Q: The target is a MobA-like NTP transferase domain-containing protein from Methylophaga: MALEKVAPIILAAGKSTRFGSNKLLAEVEFKGITQALLLHTLSPWLDVFERVYLVTPKENQLIEEACHSIDHSIEFIKAEQSELGMGHSLAAGVEACHSSQGYLIGLADMPMIEPEILENLVNKLEQGFPIAAPYFEGRRGHPVAFSQIYRDALLALSGDVGAKSILLENEKLIEKVNVKSSSVLTDIDLKSDLSVLS

The starting design is a nanobody: QVQLQESGGGLVQAGGSLRLSCAASGNIFRILLMGWYRQAPGKEREFVASITSNGKIFYADSVKGRFTISRDNAKNTVYLQMNSLKPEDTAVYYCAVPVRQRDPGPRIFAYWGQGTQVTVSS

Computed backbone of the complex, before any changes:
Amino acid sequence: MALEKVAPIILAAGKSTRFGSNKLLAEVEFKGITQALLLHTLSPWLDVFERVYLVTPKENQLIEEACHSIDHSIEFIKAEQSELGMGHSLAAGVEACHSSQGYLIGLADMPMIEPEILENLVNKLEQGFPIAAPYFEGRRGHPVAFSQIYRDALLALSGDVGAKSILLENEKLIEKVNVKSSSVLTDIDLKSDLSVLS
Amino acid sequence: QVQLQESGGGLVQAGGSLRLSCAASGNIFRILLMGWYRQAPGKEREFVASITSNGKIFYADSVKGRFTISRDNAKNTVYLQMNSLKPEDTAVYYCAVPVRQRDPGPRIFAYWGQGTQVTVSS
Repeated sequence: MALEKVAPIILAAGKSTRFGSNKLLAEVEFKGITQALLLHTLSPWLDVFERVYLVTPKENQLIEEACHSIDHSIEFIKAEQSELGMGHSLAAGVEACHSSQGYLIGLADMPMIEPEILENLVNKLEQGFPIAAPYFEGRRGHPVAFSQIYRDALLALSGDVGAKSILLENEKLIEKVNVKSSSVLTDIDLKSDLSVLS
Repeated sequence: QVQLQESGGGLVQAGGSLRLSCAASGNIFRILLMGWYRQAPGKEREFVASITSNGKIFYADSVKGRFTISRDNAKNTVYLQMNSLKPEDTAVYYCAVPVRQRDPGPRIFAYWGQGTQVTVSS
């Protein structure tokens, strides 16, 4: 059976109250295109990966409908216990994946991530680094690449902090990918934030 | 907890060889990989080589063909055979071992040895 080398996982199961029911579905203009925020986030990932694993709430019909034009490129993973925290959502994504090298884990509300950052993080896993993450001016951002050796630890995650405990306890093993853009730190929370995306 | 003891460092002439070892002991459920890193004075720590629990081996480009990593699972020990040594290889060499101490659980603790000095004279 052919395994994916690095499994791209995007977490979209978080609650959002700032745009009404779900900010990921709010239509926004970015780079001359008006579409759901989620689709802006997915675009650079689909430049790099043939298929992306999208971890959603159990009730995900609106998300699937928003992605209908690209549904052949998305593997939807329902996180049955997403209310219990981001750790459960990440574990659900990892459980659904088969990978020979590891996982690239990102957030669904970060539309400014460029494809080159994704490629660089994948390359670090291919070179044998256990963990790789982007850094802007000394601050760790997203997405984060985890080697396959962390699979069992990722599967055991729970609570609201996601993989933060692994990152803290393995900090000296994190290969830093220094970037010149704050895109890796920038999530979109409000409609006014979207007006500055040019 | 877990202790790592490196040994095998020393002073060697360029072109020579050294063999480093690192033994892990203590509260270990599973070792995820065993790796070697090095740090020269005034420089950031850099990756040298690693071997995963399922036997995959990785090398930094600067050491490929000259260094060989191996492990003895019965002794929880990793080795680094360093041949054709260059002055640029001069550094403190550290082993690093991310460990699970419990099953089940998400916690992985990365343990580091105290380091062993390798000095390559020209």

How does it sit on the target?

A: Mostly through CDR3. With each chain numbered sequentially, the binder's Leu32, Leu33, Pro98 and Ile108 cover a largely hydrophobic patch formed by target Ile149, Tyr150, Ala153 and Leu173. Framework aromatics add packing, and binder arginines form salt bridges with target Asp152 and Glu169. Every structure, gain and loss discussed here is a computational estimate, not a measurement.

Q: What happens with p.Leu32Lys in CDR1, plus p.Pro98Arg and p.Ile108Ser in CDR3?

A: Predicted affinity falls sharply. Originally, Leu32 rests on target Ile149 and Tyr150, Pro98 on target Leu173, and Ile108 on target Tyr150, Ala153 and Asn170. No reliable pose emerges for the mutant, but charged and polar side chains plausibly suit this greasy patch poorly.

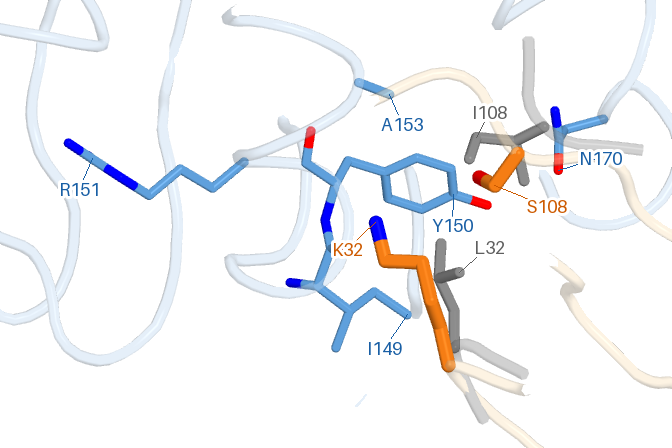
Mutations p.Leu32Lys and p.Ile108Ser overlaid on the earlier pose, with old side chains gray, new ones orange, and target residues including Ile149 and Tyr150 blue. Only one of the repeated predictions is pictured each time, with dashes for its possible hydrogen bonds; the text follows the consensus of the predictions, so the two can differ.

Q: And p.Pro106Gly alone, in CDR3?

A: It is predicted to diminish binding. The proline lies against target Ala156 and Leu157. Glycine's placement is uncertain, but losing the ring probably removes packing and loosens the loop.

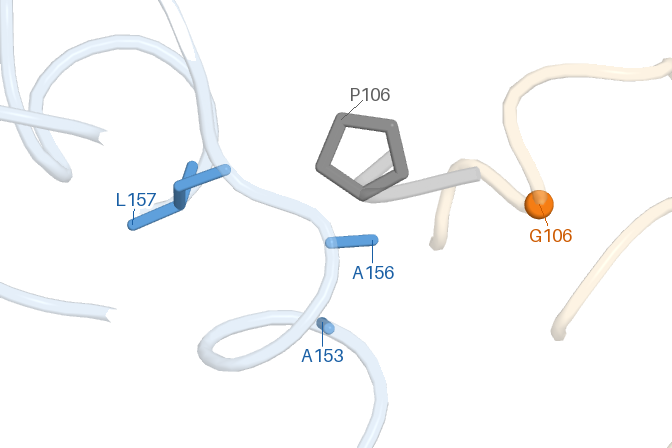
Mutation p.Pro106Gly overlaid on the earlier pose, near target Ala156 and Leu157.

Q: What about p.Arg30Tyr, p.Phe58Leu, p.Pro106Asp and p.Ile108Val, spanning all three CDRs?

A: That design is a far poorer predicted binder. It gives up the charge pairing with target Asp152 and the aromatic ring on target Gln127 and Gly128, while altering two CDR3 packing residues. Its pose is unresolved, and no single mutation can be blamed.

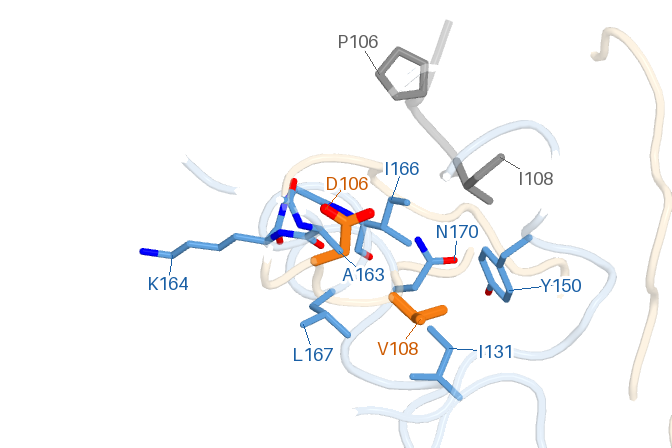
Mutations p.Ile108Val and p.Pro106Asp overlaid on the earlier pose, with target Tyr150, Ile166 and Asn170.

Q: Within CDR3, how do p.Pro98Leu, p.Pro106Lys, p.Phe109Tyr and p.Ala110Val fare?

A: Together they are predicted to be harmful. In the starting design, binder Phe109 leans on target Glu169, while binder Ala110 makes a backbone-to-backbone hydrogen bond with that glutamate and nestles against target Asn170 and Leu173. Branched valine might crowd this spot, though there is no dependable pose to confirm it.

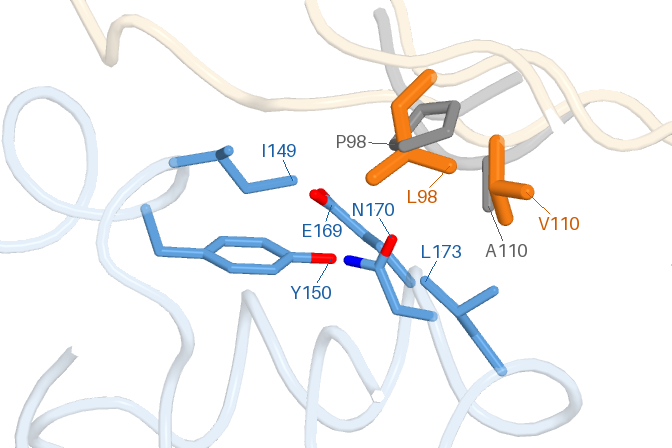
Mutations p.Ala110Val and p.Pro98Leu, with target Glu169, Asn170 and Leu173.

Q: What do p.Phe58Thr, p.Pro98Trp and p.Arg100His do?

A: They are predicted to diminish binding greatly. Mostly neutral histidine is unlikely to keep Arg100's salt bridge to target Asp152, threonine offers less surface than phenylalanine, and tryptophan may be too large beside target Leu173. These are inferences, since the new contacts are unknown.

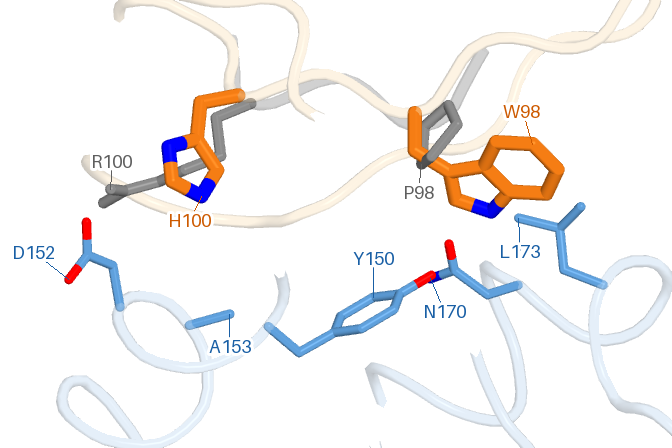
Mutations p.Pro98Trp and p.Arg100His overlaid on the earlier pose, with target Asp152 and Leu173.

Q: Suppose p.Pro98Trp comes with p.Leu32Pro and p.Ile108Ala instead?

A: Predicted affinity falls steeply again, leaving no trustworthy pose. All three positions face the target's hydrophobic patch. Adding bulk at 98 while removing it at 108 could spoil the fit, but the individual effects cannot be separated.

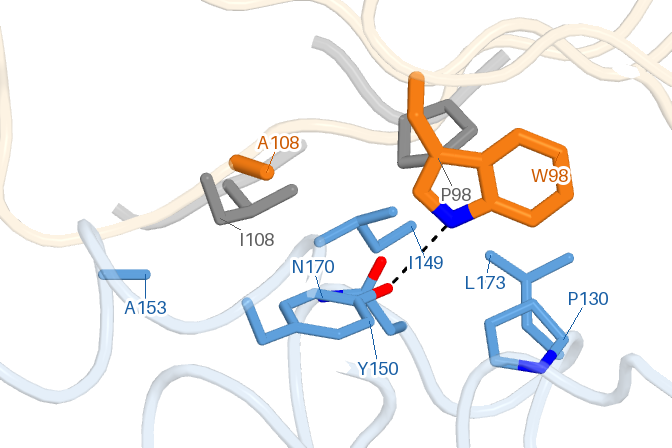
Mutations p.Ile108Ala and p.Pro98Trp, with target Ile149, Tyr150 and Leu173.

Q: How about p.Ile108Asp with p.Ala110Lys?

A: The pair is predicted to be very harmful. Both original residues combine close packing with backbone hydrogen bonds, to target Asn170 and Glu169 respectively. Burying charges there would probably be costly, although the mutant cannot be placed with confidence.

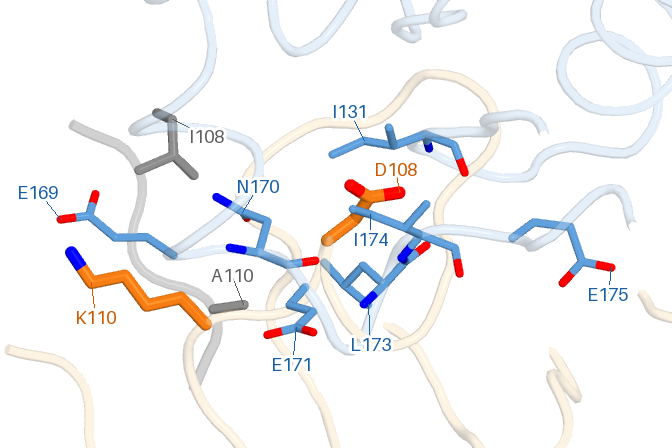
Mutations p.Ile108Asp and p.Ala110Lys overlaid on the earlier pose, with target Glu169, Asn170 and Leu173.

Q: And p.Lys56Arg in CDR2 with p.Ile108Met?

A: The pair is predicted to boost binding, making this the best design so far. Met108 keeps the packing on target Tyr150 and the backbone hydrogen bond to target Asn170. Arg56 grazes target Ser100 and Gln101, where lysine had no steady contact. Elsewhere, binder Leu33 gains target Pro130 and binder Leu32 loses target Tyr150. Flexible, unbranched methionine may let the interface settle differently, but either mutation could be responsible.

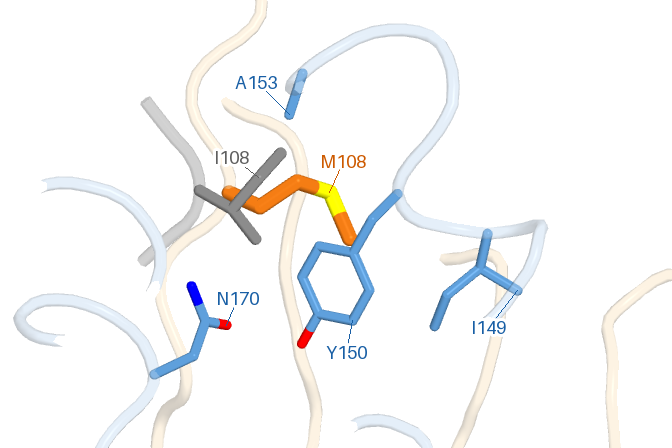
Mutation p.Ile108Met, with target Ile149, Tyr150, Ala153 and Asn170.

Q: Building on that, what about p.Leu32Met and p.Arg56Tyr?

A: This is a much poorer predicted binder. Beforehand, Leu32 touches target Ile149, and Arg56 only brushes the target. Those modest contacts do not explain so large a drop, and the mutant has no clear pose.

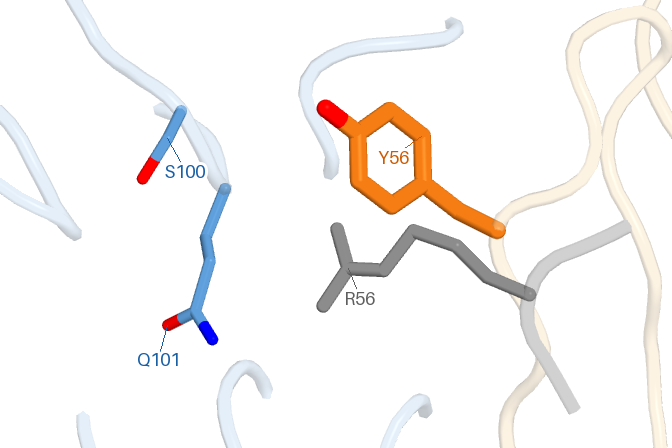
Mutation p.Arg56Tyr, with target Ser100 and Gln101.

Q: What does p.Met108Pro do by itself?

A: Predicted affinity falls a long way. Proline's short ring may cover target Tyr150 less well than methionine, or constrain the loop unfavorably near target Asn170. The resulting geometry is uncertain.

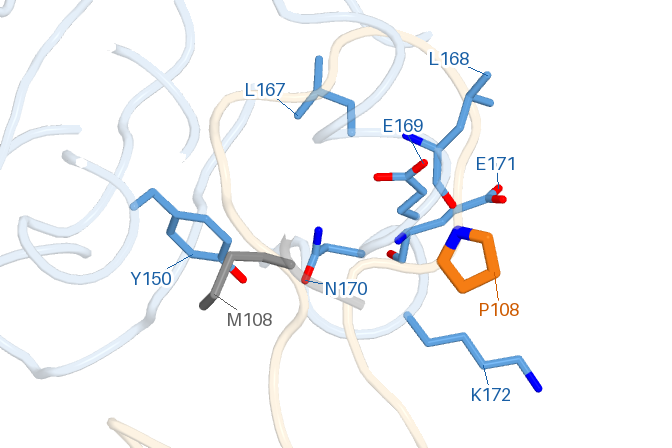
Mutation p.Met108Pro overlaid on the earlier pose, with target Tyr150 and Asn170.

Q: And p.Phe109Tyr with p.Ala110Leu?

A: They are predicted to diminish binding severely. Binder Ala110 now hydrogen-bonds through its backbone to both target Glu169 and Asn170, and leucine might push that segment away. However, no convincing pose emerges, and the hydroxyl added at 109, beside target Glu169, could also matter.

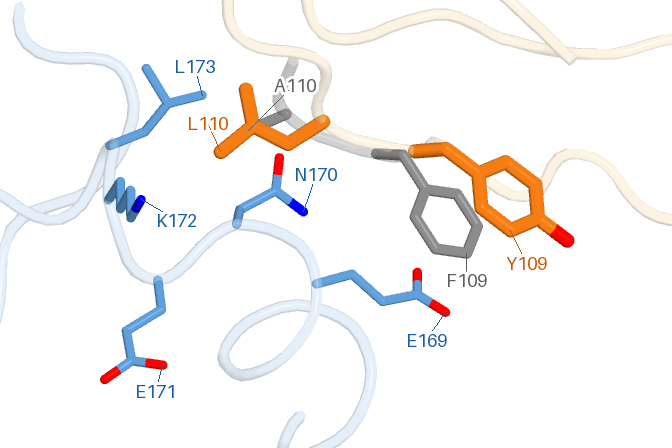
Mutations p.Ala110Leu and p.Phe109Tyr, with target Glu169, Asn170 and Leu173.

Q: What about p.Pro98Ala alone?

A: Predicted affinity rises, and the mutation is carried forward. Proline presses against target Leu173, whereas alanine only skims target Ile149, Tyr150 and Leu173. Binder Arg100 also loses its packing on target Asp152. Added contact is thus an unlikely explanation; a smaller residue may relieve crowding or let CDR3 relax.

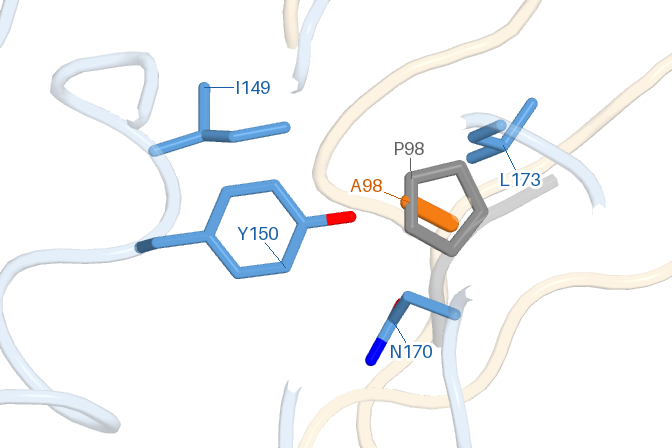
Mutation p.Pro98Ala, with target Ile149, Tyr150 and Leu173.

Q: On that background, how do p.Ile57Thr in CDR2 and p.Met108Pro fare?

A: The result is a poorer predicted binder than the best design so far. Position 57 has no steady contact either way. Pro108 keeps target Tyr150 and the backbone hydrogen bond to target Asn170, but loses target Ile149, which methionine now reaches. Binder Arg107 trades its salt bridge with target Glu169 for packing on target Ser165 and Ile166, suggesting a shifted loop.

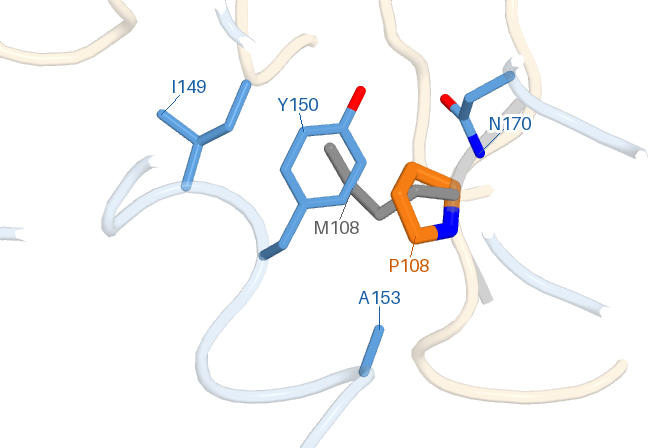
Mutation p.Met108Pro, with target Ile149, Tyr150 and Asn170.

Q: What happens with p.Leu32Pro, p.Asn54Asp, p.Pro104Ser and p.Phe109Lys?

A: The combination is predicted to be helpful and becomes the best design so far. Pro32 retains the contact with target Ile149, while positions 54 in CDR2 and 104 in CDR3 have no stable contacts before or after. Lys109 replaces packing on target Glu169 with a light touch on that residue and Asn170. Charge attraction is conceivable, but the contacts do not explain the gain.

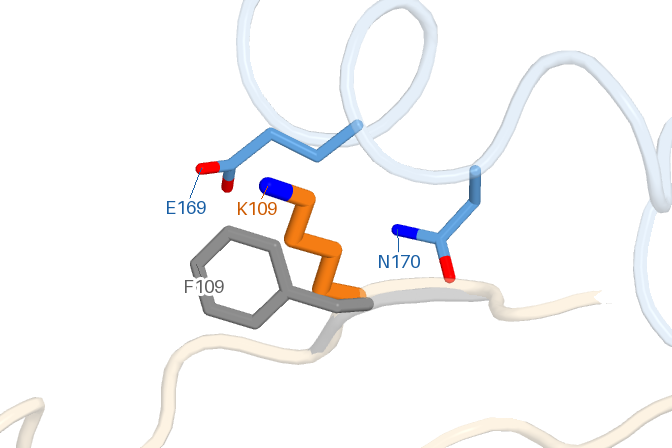
Mutation p.Phe109Lys, with target Glu169 and Asn170.

Q: And p.Leu33Tyr in CDR1, with the reversions p.Arg56Lys and p.Lys109Phe?

A: This is a better predicted binder, and all three are kept. Tyr33 holds leucine's contacts with target Pro130 and Ile149 and extends to target Leu173. Lys56 hydrogen-bonds to the backbone of target Ser100, which arginine only grazed, and Phe109 again lies against target Glu169. The larger ring at 33 plausibly spans the patch better, though its contribution is not isolated.

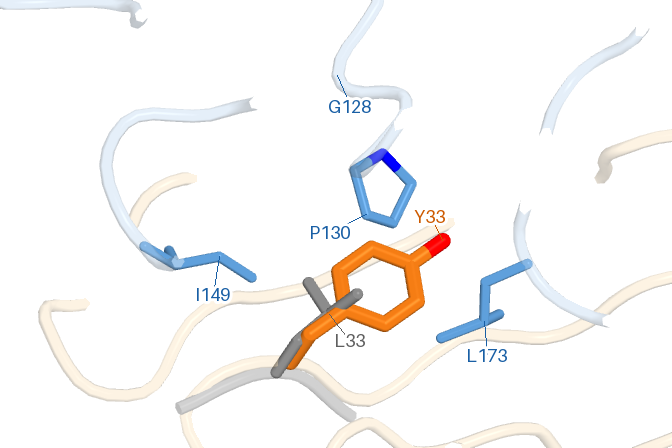
Mutation p.Leu33Tyr, with target Pro130, Ile149 and Leu173.

Q: Which design is best overall?

A: That one, a far better predicted binder than the start, with a confidently modelled interface. It carries p.Leu32Pro, p.Leu33Tyr, p.Asn54Asp, p.Pro98Ala, p.Pro104Ser and p.Ile108Met: QVQLQESGGGLVQAGGSLRLSCAASGNIFRIPYMGWYRQAPGKEREFVASITSDGKIFYADSVKGRFTISRDNAKNTVYLQMNSLKPEDTAVYYCAVAVRQRDSGPRMFAYWGQGTQVTVSS

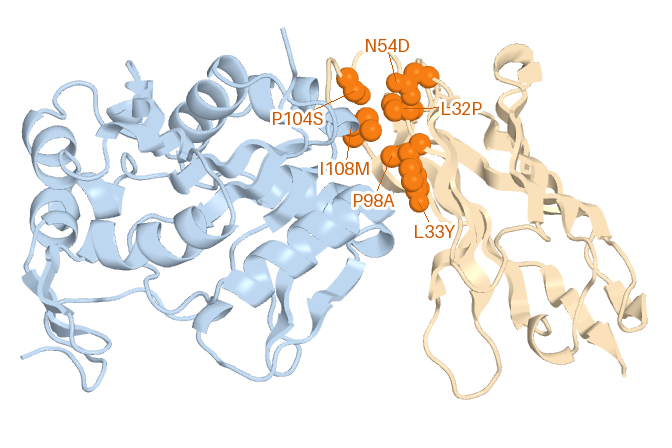
The whole final complex, with the target pale blue, the binder pale orange, and side chains that differ from the start as orange spheres.

Q: So what does this target want from a binder?

A: The predictions favor hydrophobic cover over target Pro130, Ile149, Tyr150 and Leu173, supplied here by binder Pro32, Tyr33 and flexible Met108, with a small alanine at 98. Binder aromatics Tyr37, Phe47, Phe58 and Trp112 extend the packing, and Pro106 rests against the target helix carrying Ala156.

They also favor backbone hydrogen bonds from binder positions 108 and 110 to target Asn170 and Glu169, with alanine retained at 110. Binder Arg100 and Arg107 pair with target Asp152 and Glu169, while binder Lys56 reaches target Ser100.

The clearest things to avoid, by these predictions, are glycine at binder position 106 and proline at 108. Bulky residues at 98 or 110, and small or polar ones at 108, also look unfavorable, though that evidence comes only from combined mutations.